The target is a bacterial DUF7793 domain-containing protein, possibly a single domain of it. Its site is a largely helical surface, flanked by strands and loops, that mixes nonpolar side chains with arginines. The binder is a 68-residue minibinder. All structures and binding effects here are computed; none has been measured.

Target sequence: MENEQTSRVAKLWLGDDGIVRIIHVLGAEVTLEDAQETMAGYLKINQGKRRPLFIDTKTMKSMSRETRQYYAGAEAAKVASAAAIIIGTPVSRVLGNFYLGLSNPHLPSRLFSSGDEALEWLKGYLE

Starting binder: SEVREAIEDALDYLLFPISAPISVLEDVLRRLQDAKDRSDPADYSPYGDLAELIDVMRERIAEEKAKQ

Each trial edits the best binder so far, called the incumbent, and is compared with it.

## Trial 1

What does Glu5Gly/Ile7Val do in the first helix?

Prediction: The pair is computed to be neutral and is not kept. Glycine gives up a salt bridge to target Arg65, while valine still rests against target Phe98 and Leu102. That bridge appears dispensable.

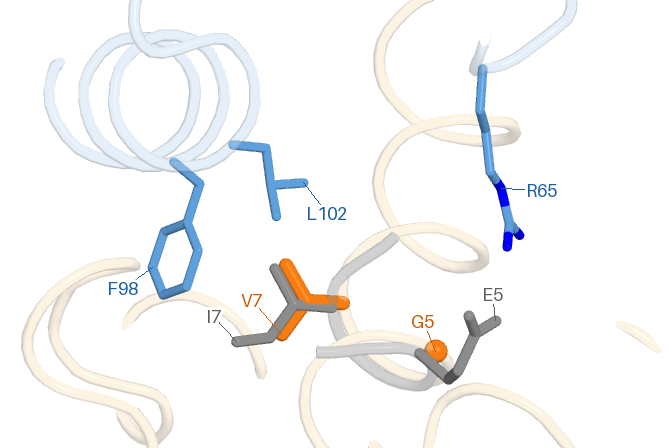
Glu5Gly/Ile7Val near target Arg65, Phe98 and Leu102, with old side chains gray, new ones orange and target residues blue. Throughout, dashed lines are the polar contacts of just the one model drawn; a bond that most other predictions lack is treated as absent in the text.

## Trial 2

How does Glu5His/Phe16Val fare?

Prediction: Computed binding is about the same, so the incumbent stays. Histidine only grazes target Arg65. The smaller valine keeps target Met63 but loses Met60 and Ser62, with no apparent net cost.

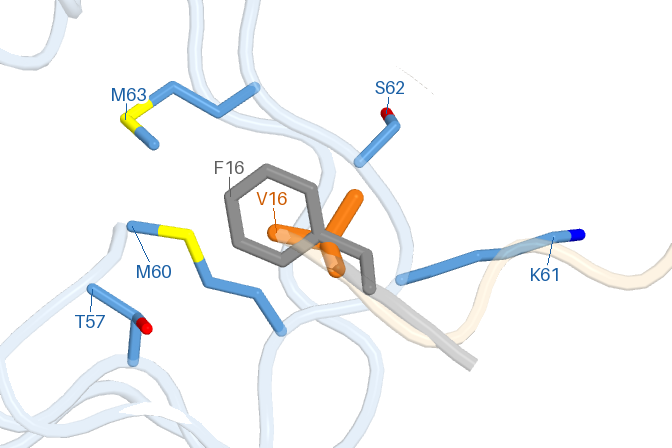
Phe16Val beside target Met60, Ser62 and Met63.

## Trial 3

Does Asp49Ser, in a loop, matter?

Prediction: It is computed to be neutral and is dropped. Either side chain merely brushes target Phe98, so the charge seems to contribute little.

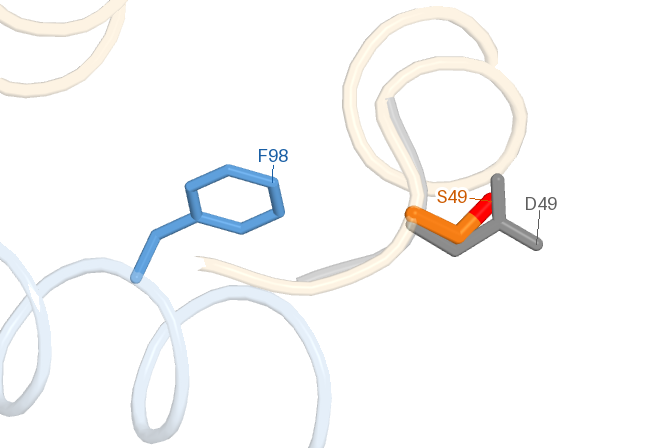
Asp49Ser near target Phe98.

## Trial 4

What follows from Glu8Gln in the first helix?

Prediction: No real change is computed, and the incumbent stands. Uncharged glutamine loses the salt bridges to target Arg65 and Arg68 but still lies against Arg65 and Leu102. Binder Asp12, another partner of those arginines, may suffice.

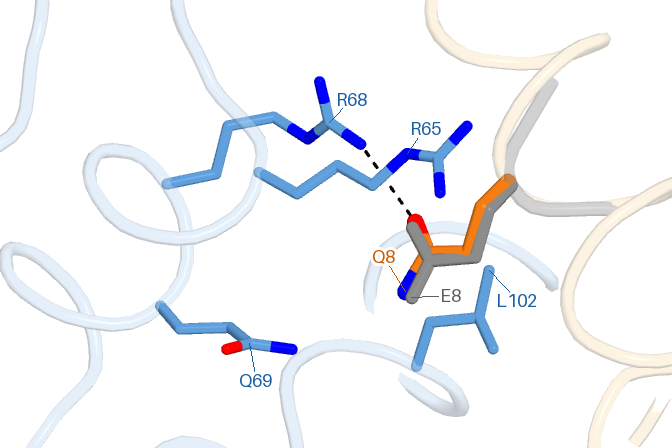
Glu8Gln among target Arg65, Arg68 and Leu102.

## Trial 5

What about Glu8Gln/Leu53Lys?

Prediction: This combination is computed to be unfavorable and is discarded. No reliable bound arrangement emerges. Since Glu8Gln alone is neutral, the likely cause is lysine, which puts a charge where Leu53, in the fourth helix, covers target Phe98.

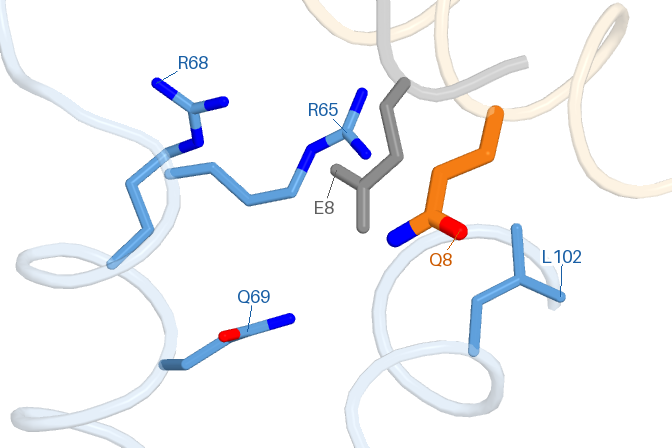
Glu8Gln with target Arg65, Arg68 and Leu102.

## Trial 6

How does Leu11Glu affect the first helix's contacts?

Prediction: The edit is computed to be unfavorable, and the incumbent remains. Leucine nestles against target Phe98 and Leu102; with glutamate, the binder's placement becomes uncertain. Burying a carboxylate on this greasy surface is probably costly.

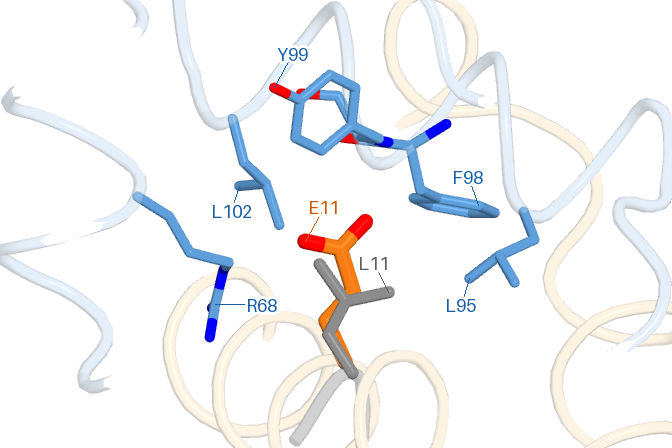
Leu11Glu near target Leu95, Phe98 and Leu102.

## Trial 7

What comes of Leu11Ile/Ile18Pro?

Prediction: Computed to be favorable, the pair becomes the incumbent. Isoleucine retains target Phe98 and Leu102 and adds Leu95, while proline, in a loop, gives up faint contact with target Lys61 and Ser62. Binder Leu15 gains target Ile87, though binder Leu50 leaves Phe98. Better nonpolar fit is plausible, but neither edit can be credited alone.

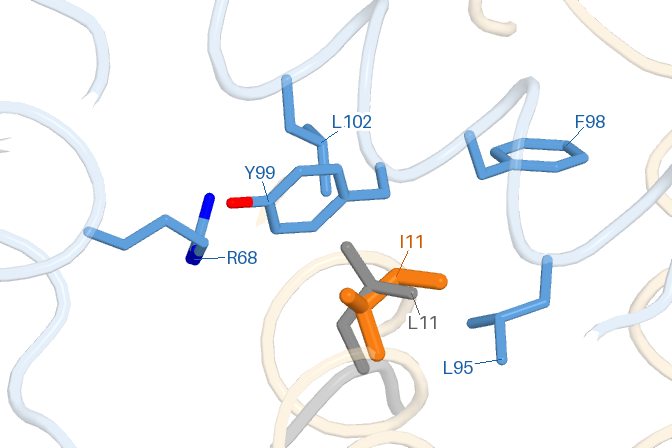
Leu11Ile near target Leu95, Phe98 and Leu102.

## Trial 8

Where does Glu8Ala/Val56Arg lead?

Prediction: It is computed to be strongly unfavorable and is rejected. Alanine still meets target Arg65 and Leu102 but forms no salt bridges. In the fourth helix, arginine abandons valine's nonpolar contact with target Val94 and just skims Ser92. Either loss could contribute.

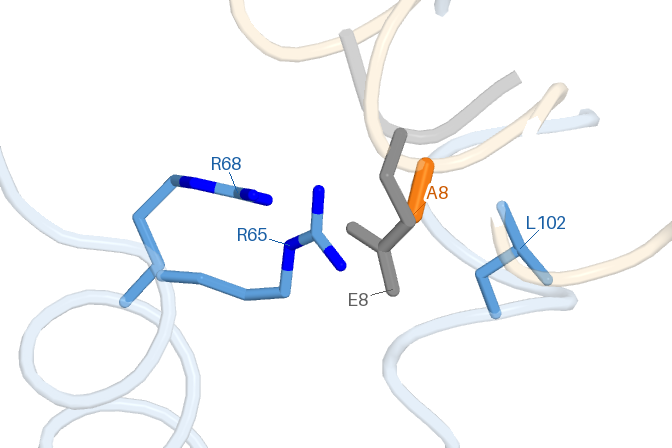
Glu8Ala beside target Arg65, Arg68 and Leu102.

## Trial 9

What does Tyr47Asn/Arg60Met do in the third and fourth helices?

Prediction: The computed effect is unfavorable, so neither edit is kept. Tyrosine and asparagine both make only glancing contact around target Asn97 and Gly101, though asparagine no longer reaches Phe98. Methionine loses a faint touch on target Thr89. These small changes do not readily explain the result.

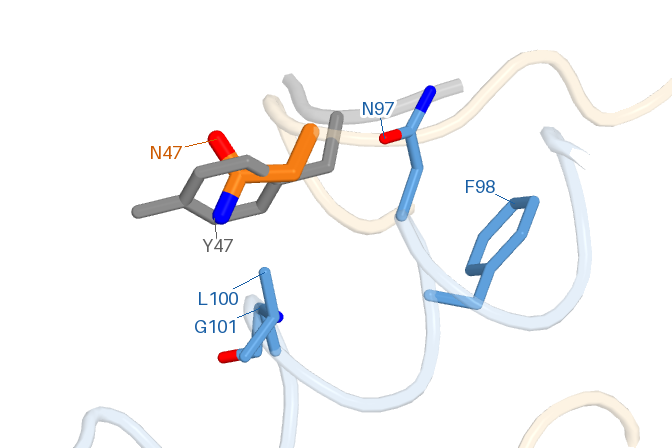
Tyr47Asn near target Asn97, Phe98 and Gly101.

## Trial 10

Does Asp9Asn make a difference?

Prediction: It is computed to be neutral, leaving the incumbent in place. A first-helix salt bridge to target Arg65 fades to a light touch, perhaps tolerated because neighboring binder acids remain.

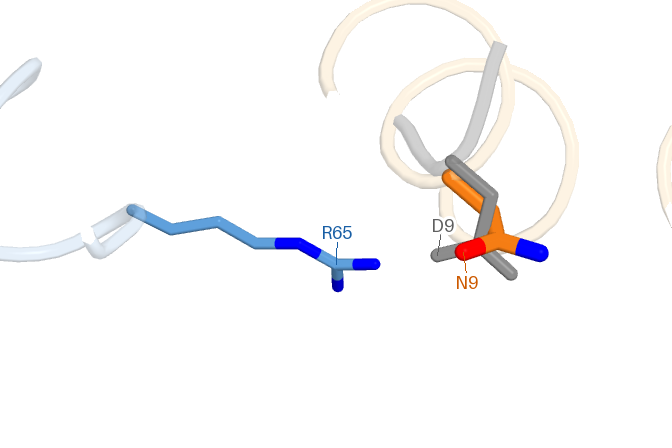
Asp9Asn beside target Arg65.

## Trial 11

What about Ser23Asp in the second helix?

Prediction: Computed binding hardly moves, and the edit is dropped. Neither residue has lasting contact with the target.

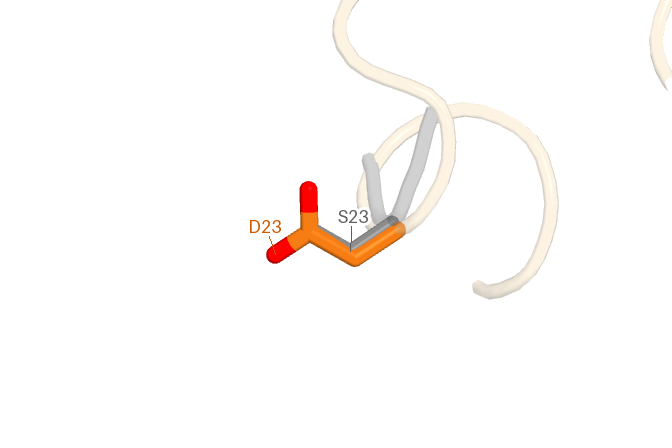
Ser23Asp, with no target residue close enough to draw.

## Trial 12

How does Tyr47Phe fare?

Prediction: Removing the hydroxyl is computed to be neutral, and tyrosine stays. Phenylalanine settles more fully against target Phe98, Gly101 and Leu102, but the closer contact brings no predicted gain.

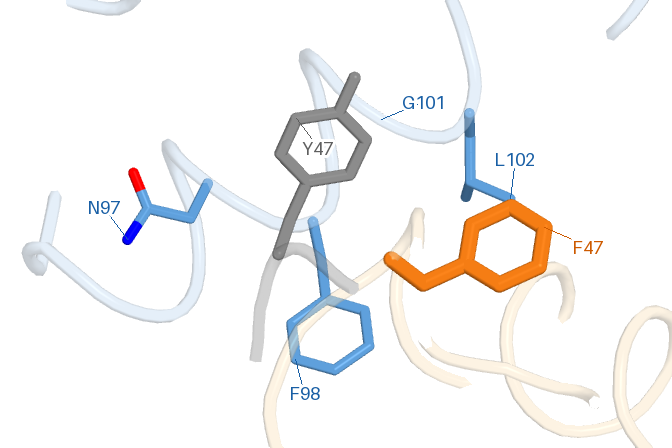
Tyr47Phe near target Phe98, Gly101 and Leu102.

## Trial 13

What follows from Glu8Asp/Leu53Thr?

Prediction: The pair is computed to be strongly unfavorable and is discarded. The complex cannot be modelled with confidence. Aspartate shortens the reach toward target Arg65 and Arg68, and threonine offers target Phe98 less nonpolar surface. Their effects cannot be separated, though both trials replacing Leu53 are predicted to weaken binding.

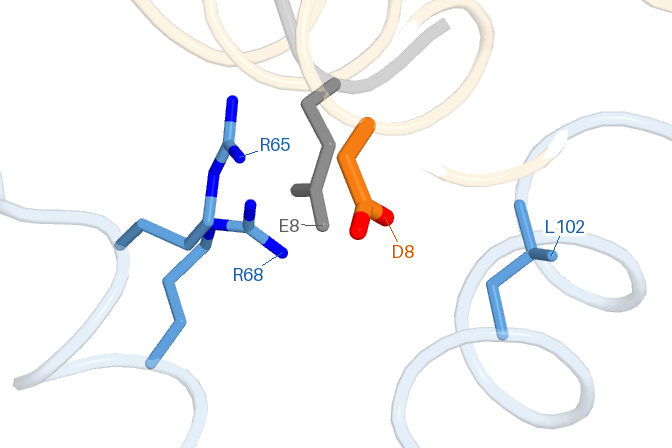
Glu8Asp with target Arg65, Arg68 and Leu102.

## Trial 14

Does Ser45Glu, in the third helix, change anything?

Prediction: A neutral result is computed, so the incumbent holds. Neither side chain engages the target. Elsewhere, binder Leu15 gains a backbone hydrogen bond to target Thr89, without evident benefit.

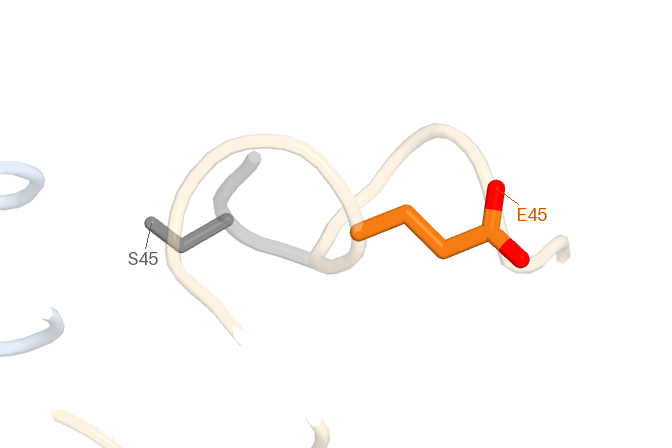
Ser45Glu, with the old binder laid onto the new pose and no target residue close enough to draw.

## Trial 15

What comes of Phe16Ala/Arg60His?

Prediction: Together they are computed to be unfavorable and are not kept. Alanine loses the ring's packing against target Met60, Ser62 and Met63, whereas histidine, like arginine, only grazes target Thr89. Alanine may be too small to hold Met63 as valine does, but its effect is not isolated.

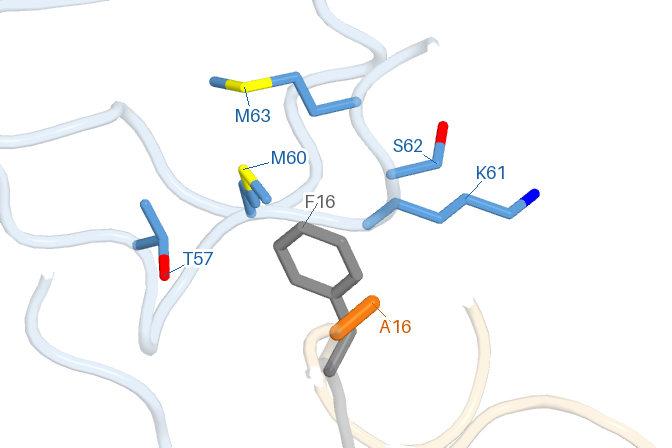
Phe16Ala beside target Met60, Ser62 and Met63.

## Trial 16

What does Pro17Phe do in the loop after the first helix?

Prediction: It is computed to be strongly favorable and becomes the incumbent. Proline scarcely reaches target Thr89, whereas phenylalanine lies against target Lys61 and Ser62. Binder Phe16 gains packing on target Arg68 and a backbone-to-backbone hydrogen bond with Met63, though binder Ile11 and Leu15 shed some nonpolar contacts. The ring adds surface, and removing proline may free the backbone to pair with the target's loop.

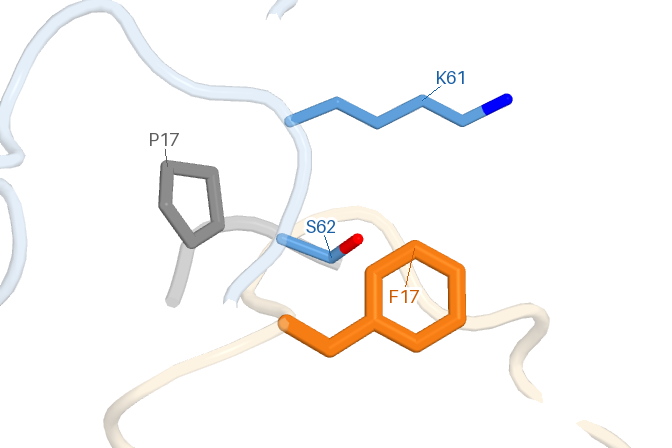
Pro17Phe near target Lys61 and Ser62, with the old binder laid onto the new pose.

## Trial 17

How does Phe16Trp fare?

Prediction: The larger ring is computed to be strongly unfavorable, so phenylalanine stays. Tryptophan keeps target Met63 and Arg68 and adds Met60, but loses Ile87, Tyr99 and the backbone hydrogen bond to Met63. It is probably too bulky to sit as phenylalanine does.

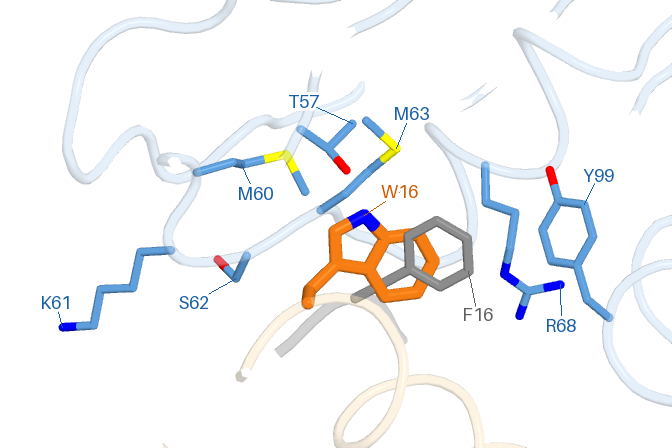
Phe16Trp among target Met60, Met63, Arg68 and Tyr99.

## Trial 18

What about Arg4Pro, early in the first helix?

Prediction: This edit is computed to be unfavorable and is rejected. Arginine leans on target Leu102, while proline makes no lasting target contact. Lost reach, and perhaps a disturbed helix, could account for this.

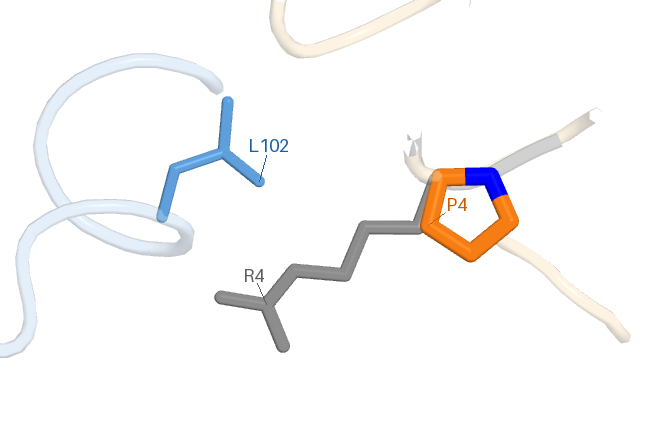
Arg4Pro near target Leu102.

## Trial 19

Where does Ile7Met lead?

Prediction: Methionine is computed to be favorable and is carried forward. Like isoleucine, it contacts target Phe98 and Leu102. Binder Ile11 gains target Arg68, binder Leu15 regains Tyr99, and binder Phe16 trades Ile87 for Met60. The flexible, unbranched chain may let the helix settle better.

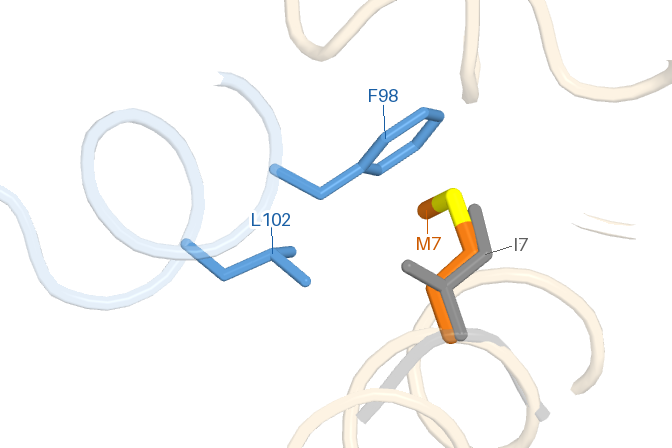
Ile7Met beside target Phe98 and Leu102.

## The resulting binder

The overall best carries Ile7Met/Leu11Ile/Pro17Phe/Ile18Pro. It is computed to be far more favorable than the start, with a confidently modelled interface.

Final binder: SEVREAMEDAIDYLLFFPSAPISVLEDVLRRLQDAKDRSDPADYSPYGDLAELIDVMRERIAEEKAKQ

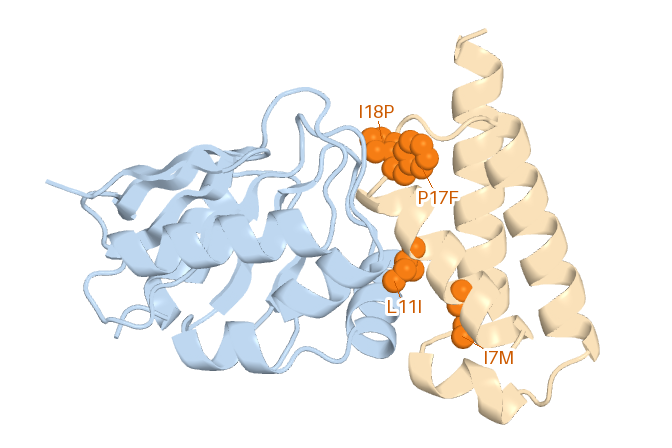
The whole final complex, with the target pale blue, the binder pale orange and side chains that differ from the start as orange spheres.

## What this target wants

The predictions favor nonpolar cover for the target's Val94, Leu95, Phe98 and Leu102. Binder Met7, Ile11, Leu14 and Leu15 supply it from the first helix, joined by an aromatic ring at 47 and by Leu53 and Val56. Designs with a charge at 11, or with charged or polar replacements at 53 or 56, are predicted to bind worse, although the latter come only in paired edits.

Along the target's loop from Met60 to Met63, the predictions favor binder phenylalanines at 16 and 17, with a backbone hydrogen bond from 16 to target Met63. They argue against tryptophan at 16 and, less certainly, alanine.

Binder acids at 5, 8, 9 and 12 complement target Arg65 and Arg68, yet the charge at 5, 8 or 9 can each be removed with little predicted cost; Asp12 is untested. Binder Arg4, reaching target Leu102, is favored over proline, while the edits at binder positions 23, 45 and 49 make little computed difference.